Interviewer: What is the target, and where does the binder sit?

Designer: It is a DUF6894 domain-containing protein from Methylobacterium, possibly just one domain of it. An antibody Fv sits against its strands and neighbouring loops and helices. Every structure and binding change here is predicted by computer, not measured.

Interviewer: The target sequence is: MSCYYFHFQVGSRLIRDTRGVELAEPGEIINCSEHIAVLLRRRACREPEWKEAIIHVEDKERRFSLFLPIARFAGAIPRLQA

The starting Fv is: VH: QVQLVQSGSEVKKPGASVKVSCKASGYTFTNYIISWVRQAPGQGLEWMGWIQIFIDFTKYGNNLQGRVTVTTDTSTATAYMEVRSLTSDDTAVYYCARSNLFSVEPPMHVWGQGTLVTVSS VL: DVVMTQSPLSLPVTLGQPASISCRSSQSYDDDSFLSYLNWFQQRPGQSPRRLIYKVSNRSSGVPDRFSGSGSGTTFTLKISRVEAEDVGIYYCMQSRFPRYTFGQGTKVEIK

Structure prediction before any mutation:
Amino acid sequence: MSCYYFHFQVGSRLIRDTRGVELAEPGEIINCSEHIAVLLRRRACREPEWKEAIIHVEDKERRFSLFLPIARFAGAIPRLQA
Amino acid sequence: QVQLVQSGSEVKKPGASVKVSCKASGYTFTNYIISWVRQAPGQGLEWMGWIQIFIDFTKYGNNLQGRVTVTTDTSTATAYMEVRSLTSDDTAVYYCARSNLFSVEPPMHVWGQGTLVTVSS
Amino acid sequence: DVVMTQSPLSLPVTLGQPASISCRSSQSYDDDSFLSYLNWFQQRPGQSPRRLIYKVSNRSSGVPDRFSGSGSGTTFTLKISRVEAEDVGIYYCMQSRFPRYTFGQGTKVEIK
């Protein structure tokens, strides 16, 4: 189990995740991100600046870093492998 | 150790395109983040863009978007960078550099040897 | 984009003496500047760049302990405790917190 943070970059703003999510496997990062991207795309319908939002995923120690555009998520994204 | 081997130097005329290859020798190419950096003679480093291969996500430098395309071929573990509509201002050494997402490598951990592209009329 | 500004741009140094290079970012993105994605690279004459420091203060494998990094807020520093002849080259800071990575202008270190 590791704690991962899902921050949002929206325009010039960084919205920090201060809570984090405990995940057992790296593949769960993508699944969690897809769920968040769906929610953010719904928000982008009302707030156009969110259309280009990026989810920045990092672990607690800030050794892992992944940038995920909310517009790119479809159900066919390959799973991460350890 | 993983090496990055780039294609050889090229001489181009203005208006042409150039495509530089960057071949990785490694097991897990799809986990790489490949960055492209260029350096004009006597100048500093300019970040051109990167690709997060796993999700096919590219991002480009602000002054280069529209002329630069980064692609990959996972079957040969090779990244490509193409610059279109070349001018003499594009004369530079072009580097690829990578990190491995799951080995927790910092950005641009491993660098290629560089490819000199000369644009002259 | 985050602008990285280095000072000085040229740094003549005496062998065996300390050297210090400053890098300032146009933005601060967290209260914990020591965990930011601030990197330092060294480019020796005629060679590809190599990474010296990541995450503000972590030395890359094979980097001598005379190199150290520090920083807080928007200001970051690379120090060489005792300059050696092999340290000649150009040093760059780079931020990798946001997707368009950005380099500083470079600091040329040379022996006077």

Numbering is sequential along each chain, with H: for heavy, L: for light and no prefix for the target. The first candidate is L:F98L. Is it positive, negative or null for affinity?

Designer: Positive, the model predicts. In CDR-L3, phenylalanine touches Q9 and L14, while the smaller leucine keeps only Q9. Elsewhere, H:N31 gains a backbone hydrogen bond to Q81, H:F54 reaches I77 and H:F57 reaches I54, though H:D56 loses its bonds to R72. The benefit may therefore be indirect. This becomes the baseline.

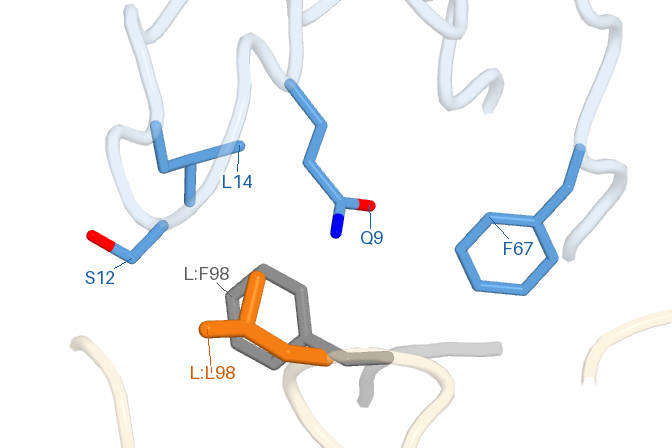
L:F98L beside Q9, S12, L14 and F67, with the old side chain gray, the new one orange and target residues blue. Each close-up shows one of several predicted models, with close polar atoms joined by dashes; the discussion ignores those that don't recur across predictions.

Interviewer: How does H:L101I with H:P107R change binding?

Designer: It boosts predicted binding. Both lie in CDR-H3. Isoleucine keeps leucine's backbone hydrogen bond with S65 and its contact with L66, and also packs against S65. Arginine hydrogen-bonds to S65, where proline had no steady contact. Either could be responsible, and both carry forward.

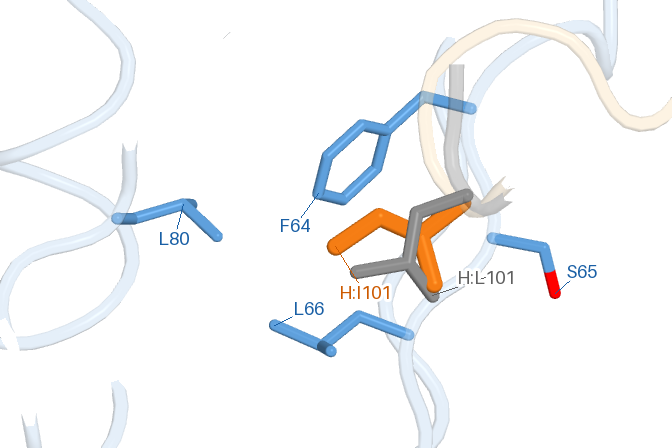
H:L101I with F64, S65, L66 and L80.

Interviewer: Does binding rise after H:W50F with L:S36R?

Designer: No, it stays about flat in the model. Phenylalanine covers F67 as tryptophan does, so a smaller ring may suffice. In CDR-L1, serine only grazes R62, and arginine finds no steady partner. The baseline stands.

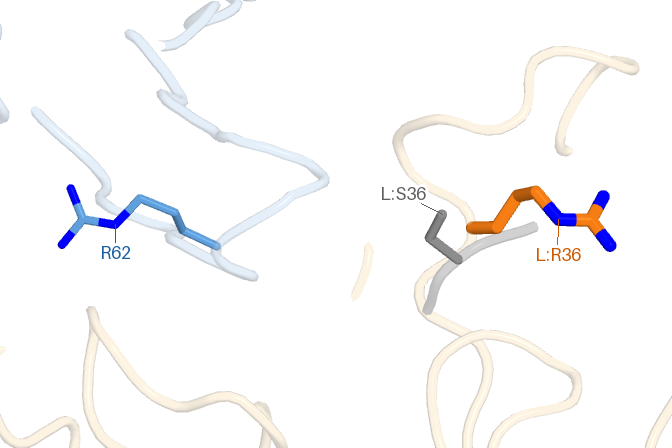
L:S36R near R62.

Interviewer: Does L:P99I gain or lose affinity?

Designer: It gains predicted affinity. Proline touches F67, whereas isoleucine reaches both F67 and I54, although L:L98 slips off Q9. The branched side chain plausibly covers these hydrophobic strand residues better. This is the new baseline.

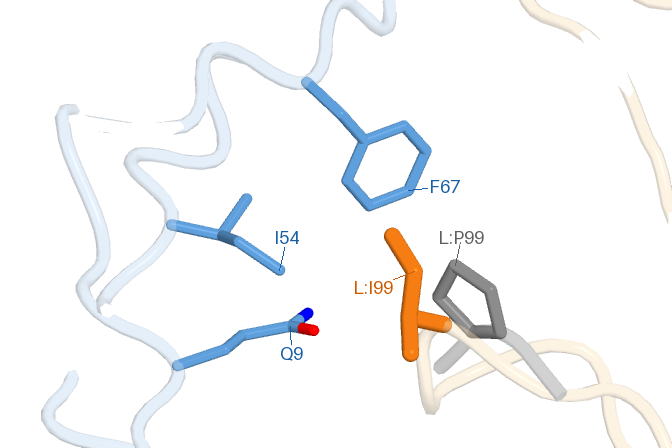
L:P99I with Q9, I54 and F67.

Interviewer: Is H:I55W a better binder than the baseline?

Designer: No, it is predicted to be far poorer. This CDR-H2 isoleucine contacts L68, R72 and I77, and its backbone hydrogen-bonds to R72. Tryptophan keeps L68 but trades the rest for L66, F73 and P78. H:F54 loses I30 and L66, and H:N31 loses Q81, suggesting that the bulk displaces its neighbours.

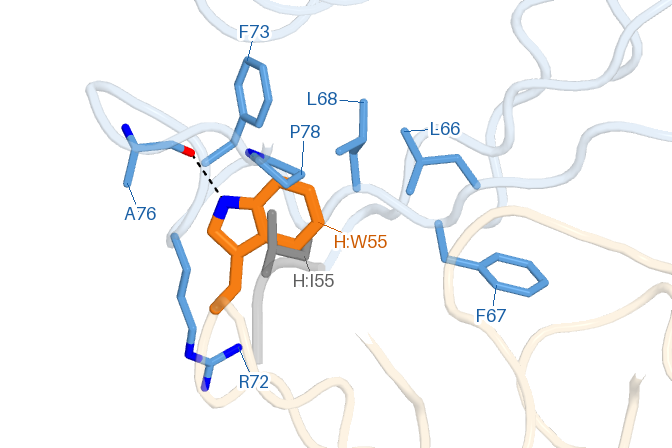
H:I55W among L66, L68, R72, F73 and P78.

Interviewer: How would you rate L:R97L?

Designer: Strongly negative, by prediction. Leucine keeps the backbone hydrogen bond to Q9 and the L14 contact, and removes a positive charge near R16, which sounds helpful. H:F102 does lose L80, but the contacts don't explain so large a drop.

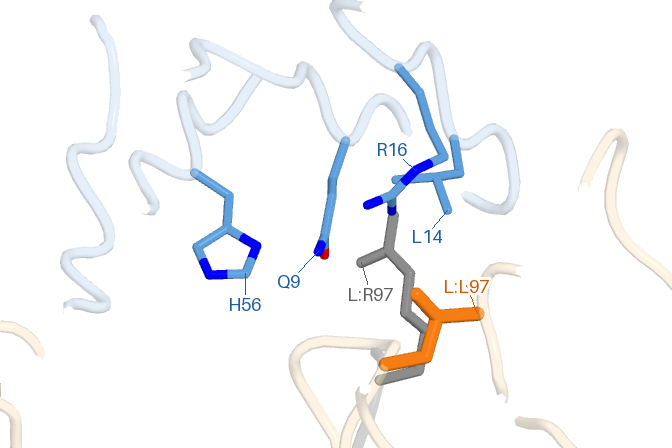
L:R97L with Q9, L14, R16 and H56.

Interviewer: What does H:I55W with H:I101L do to binding?

Designer: It sharply erodes predicted binding. Tryptophan again gives up R72 and I77. Leucine touches L66 and P78 but loses the S65 backbone bond, which passes to H:F102 as the pose shifts. Tryptophan alone is already costly, so leucine's share is unclear.

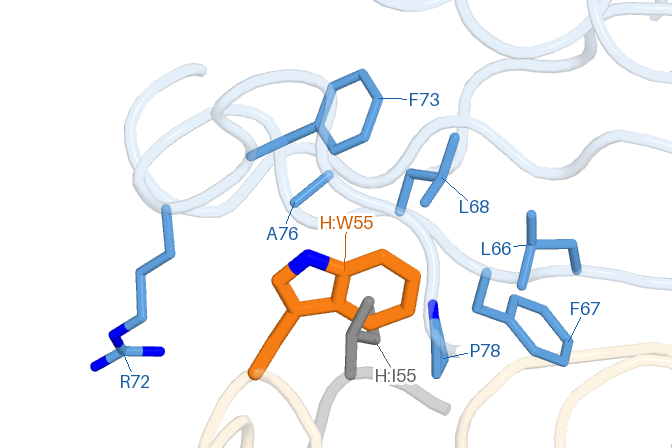
H:I55W with L66, L68, R72, F73 and P78.

Interviewer: Does binding rise with H:I101L and H:V104I?

Designer: No, it falls steeply in the model. Leucine preserves the S65 bond and L66 contact. The new H:I104 still touches R63 but lacks valine's backbone hydrogen bond with it. That loss may matter, though the two mutations can't be separated.

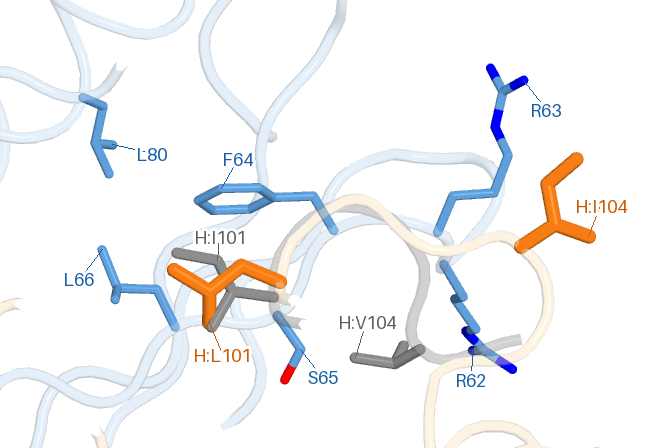
H:I101L and H:V104I along R63, F64, S65 and L66.

Interviewer: Is affinity gained or lost with H:I101Y?

Designer: Much is lost, the model says. Tyrosine keeps L66 and adds F64 and L80, but forfeits the S65 backbone bond. H:F54 also leaves L66, and H:I55 stops packing against R72. The ring seems too large to let the loop lie properly against the strand.

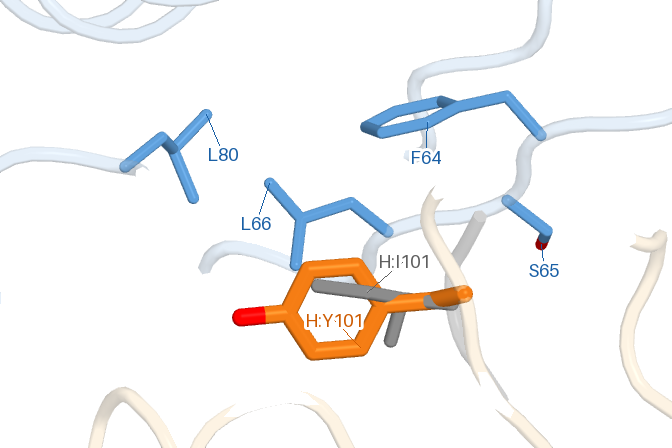
H:I101Y with F64, S65, L66 and L80.

Interviewer: Does L:D31S with L:Y101F make a better binder?

Designer: No, a far poorer one is predicted. Neither position steadily touches the target, before or after. H:I33 gains F67 and L:L98 regains Q9, while H:I55 loses its R72 packing and L:R97 loses L14. An effect on loop shape is possible, but the cause is unclear.

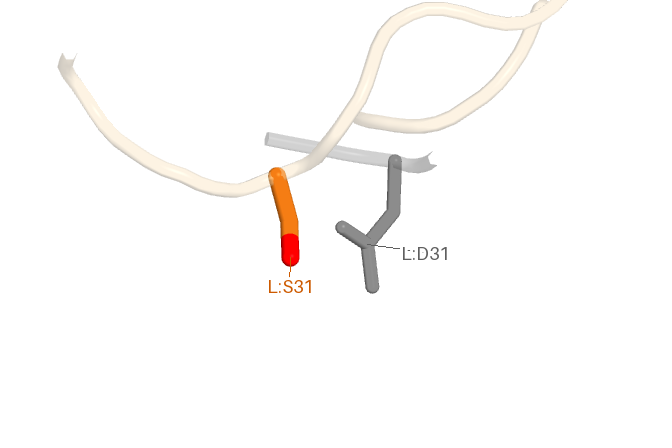
L:D31S, with the old binder laid onto the new pose and no target residue close enough to draw.

Interviewer: Is H:F57M positive, negative or null?

Designer: Negative, the model predicts. Methionine touches the same I54, F67 and P69, while elsewhere L:Y37 gains R62 and L:R97 loses L14. A rigid aromatic ring probably fits this patch better than a flexible chain.

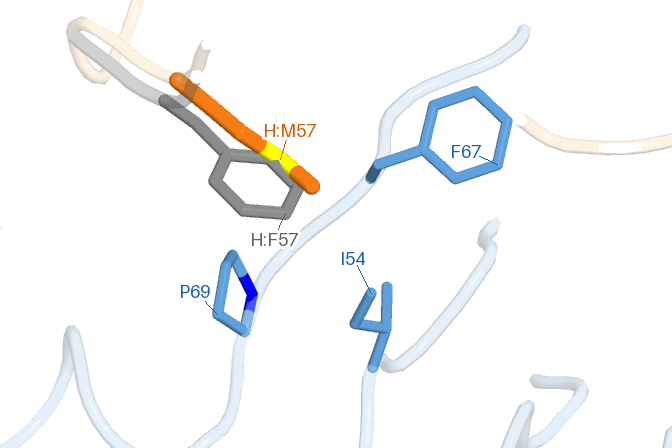
H:F57M against I54, F67 and P69.

Interviewer: How does H:I101R affect binding?

Designer: It erodes computed binding heavily. Arginine keeps the S65 backbone bond and adds another hydrogen bond there, but abandons L66. H:F102 loses P26 and Q81, and H:N31 loses Q81 too. An extra polar bond apparently can't replace hydrophobic packing here.

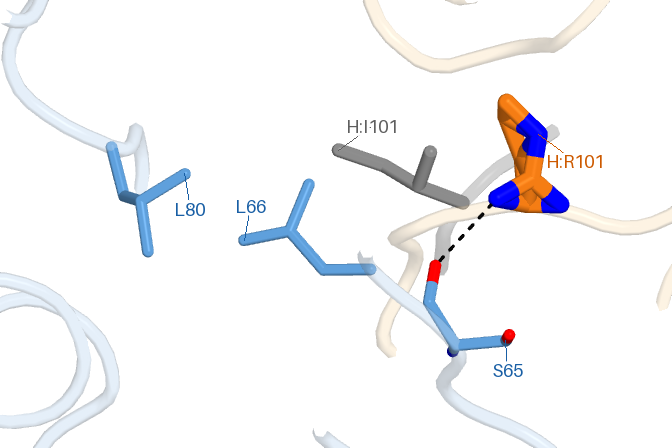
H:I101R with S65, L66 and L80.

Interviewer: Does binding rise after L:S36W with L:L98A?

Designer: No, a large fall is predicted. In the current baseline, serine both touches and hydrogen-bonds to R62, and tryptophan keeps only the touch. Alanine loses leucine's faint contact with Q9. L:R97 also leaves L14, and H:I55 loses its R72 packing. Neither mutation can be blamed alone.

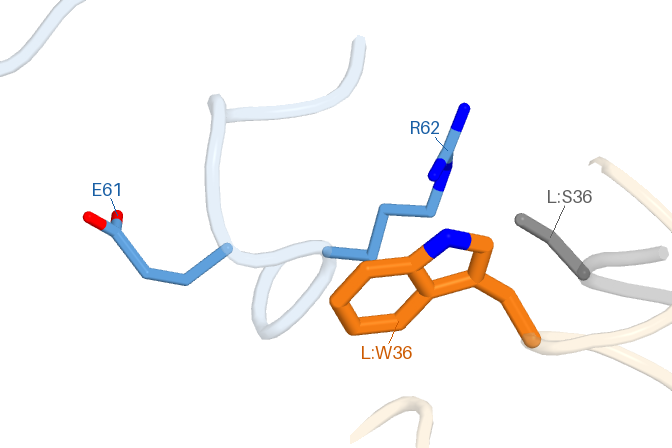
L:S36W beside E61 and R62.

Interviewer: Does L:S36E gain or lose affinity?

Designer: Neither; predicted affinity is about conserved. Glutamate still packs against R62 and replaces serine's hydrogen bond with salt bridges to R16 and R62. The charges match, but the cost of shedding water may cancel the benefit. The baseline keeps serine.

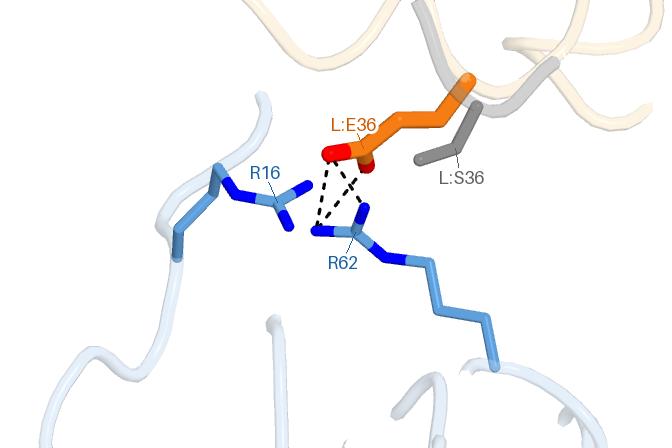
L:S36E with R16 and R62.

Interviewer: Is H:I101D with L:L98F better than the baseline?

Designer: No, it is predicted to be far poorer. The model can't place this Fv confidently, so there are no new contacts to compare. Aspartate would put a charge where isoleucine meets L66, and phenylalanine undoes an earlier gain, so both are suspects.

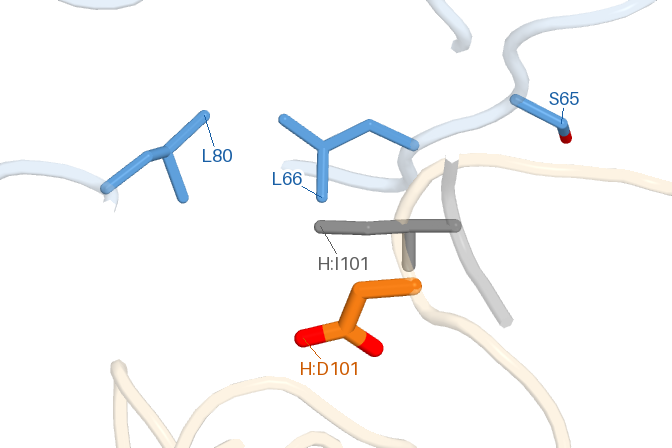
H:I101D near S65, L66 and L80.

Interviewer: What rating does H:I101G get?

Designer: Strongly negative, in the model. The S65 backbone bond survives, but glycine has no side chain to cover L66. H:F102 picks up L66 and loses P26, and H:N31 loses Q81. The backbone bond alone seems insufficient.

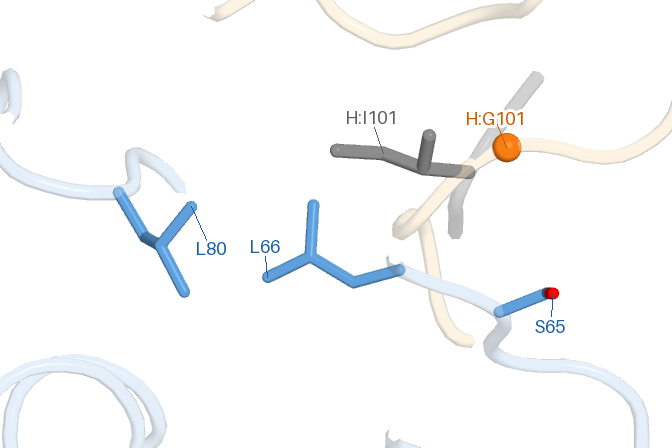
H:I101G with S65, L66 and L80.

Interviewer: How does H:I55W with L:L98F change binding?

Designer: It greatly erodes predicted binding. Phenylalanine regains Q9 and L14, while tryptophan again trades R72 and I77 for L66, F73 and P78. The pose shifts: H:F102 and H:R107 bond to the S65 backbone, but H:W50 and H:Q52 both lose F67. Each mutation is disfavored in a separate comparison, so both may contribute.

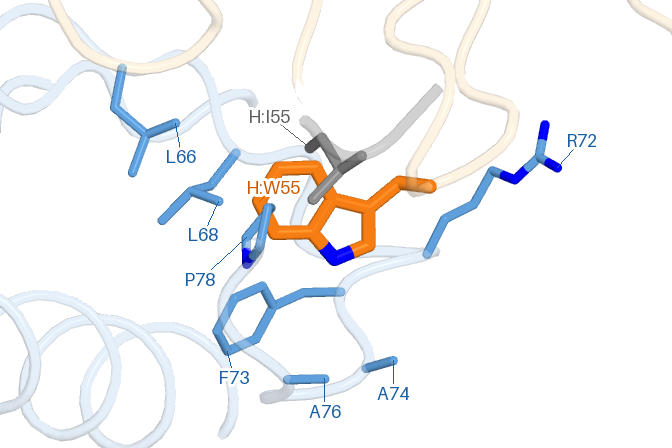
H:I55W with L66, L68, R72, F73 and P78.

Interviewer: Which design comes out best overall?

Designer: The one carrying H:L101I, H:P107R, L:F98L and L:P99I. It is predicted to bind far better than the start, with moderate confidence in the interface. Its sequence is: VH: QVQLVQSGSEVKKPGASVKVSCKASGYTFTNYIISWVRQAPGQGLEWMGWIQIFIDFTKYGNNLQGRVTVTTDTSTATAYMEVRSLTSDDTAVYYCARSNIFSVEPRMHVWGQGTLVTVSS VL: DVVMTQSPLSLPVTLGQPASISCRSSQSYDDDSFLSYLNWFQQRPGQSPRRLIYKVSNRSSGVPDRFSGSGSGTTFTLKISRVEAEDVGIYYCMQSRLIRYTFGQGTKVEIK

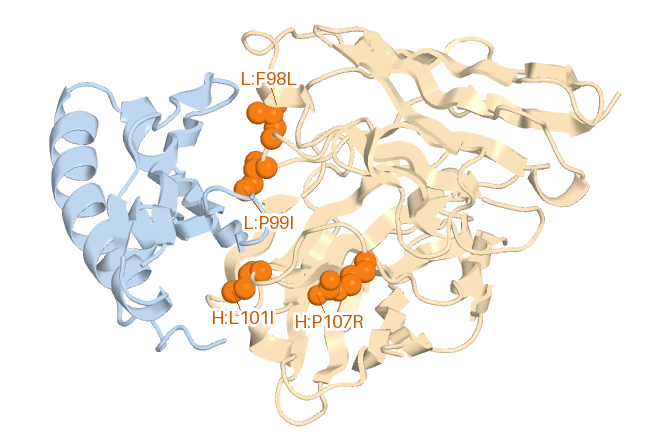
The final complex, with the target pale blue, the binder pale orange and the side chains that differ from the start as orange spheres.

Interviewer: What does this target want from a binder?

Designer: The predictions favor hydrophobic cover for I54, F67 and P69, with an aromatic ring at H:57, isoleucine at L:99, and H:W50 and H:Q52 meeting F67. H:F54 and H:F102 spread over the helix residues I30 and P26, respectively, and the loop around L80, while a compact isoleucine at H:55 fits against L68, R72 and I77.

Along the strand, they favor CDR-H3 backbone bonds from H:I101 to S65 and H:V104 to R63, with isoleucine also covering L66. H:R107 arrives alongside H:I101, though its S65 bond is absent from the final model. In the light chain, they favor keeping L:R97, leucine over phenylalanine at L:98, and serine or glutamate at L:36, with L:Y37 bonding to E58.

They disfavor tryptophan at H:55, methionine at H:57, and aromatic, charged or missing side chains at H:101. Extra contacts or salt bridges alone don't guarantee a predicted gain.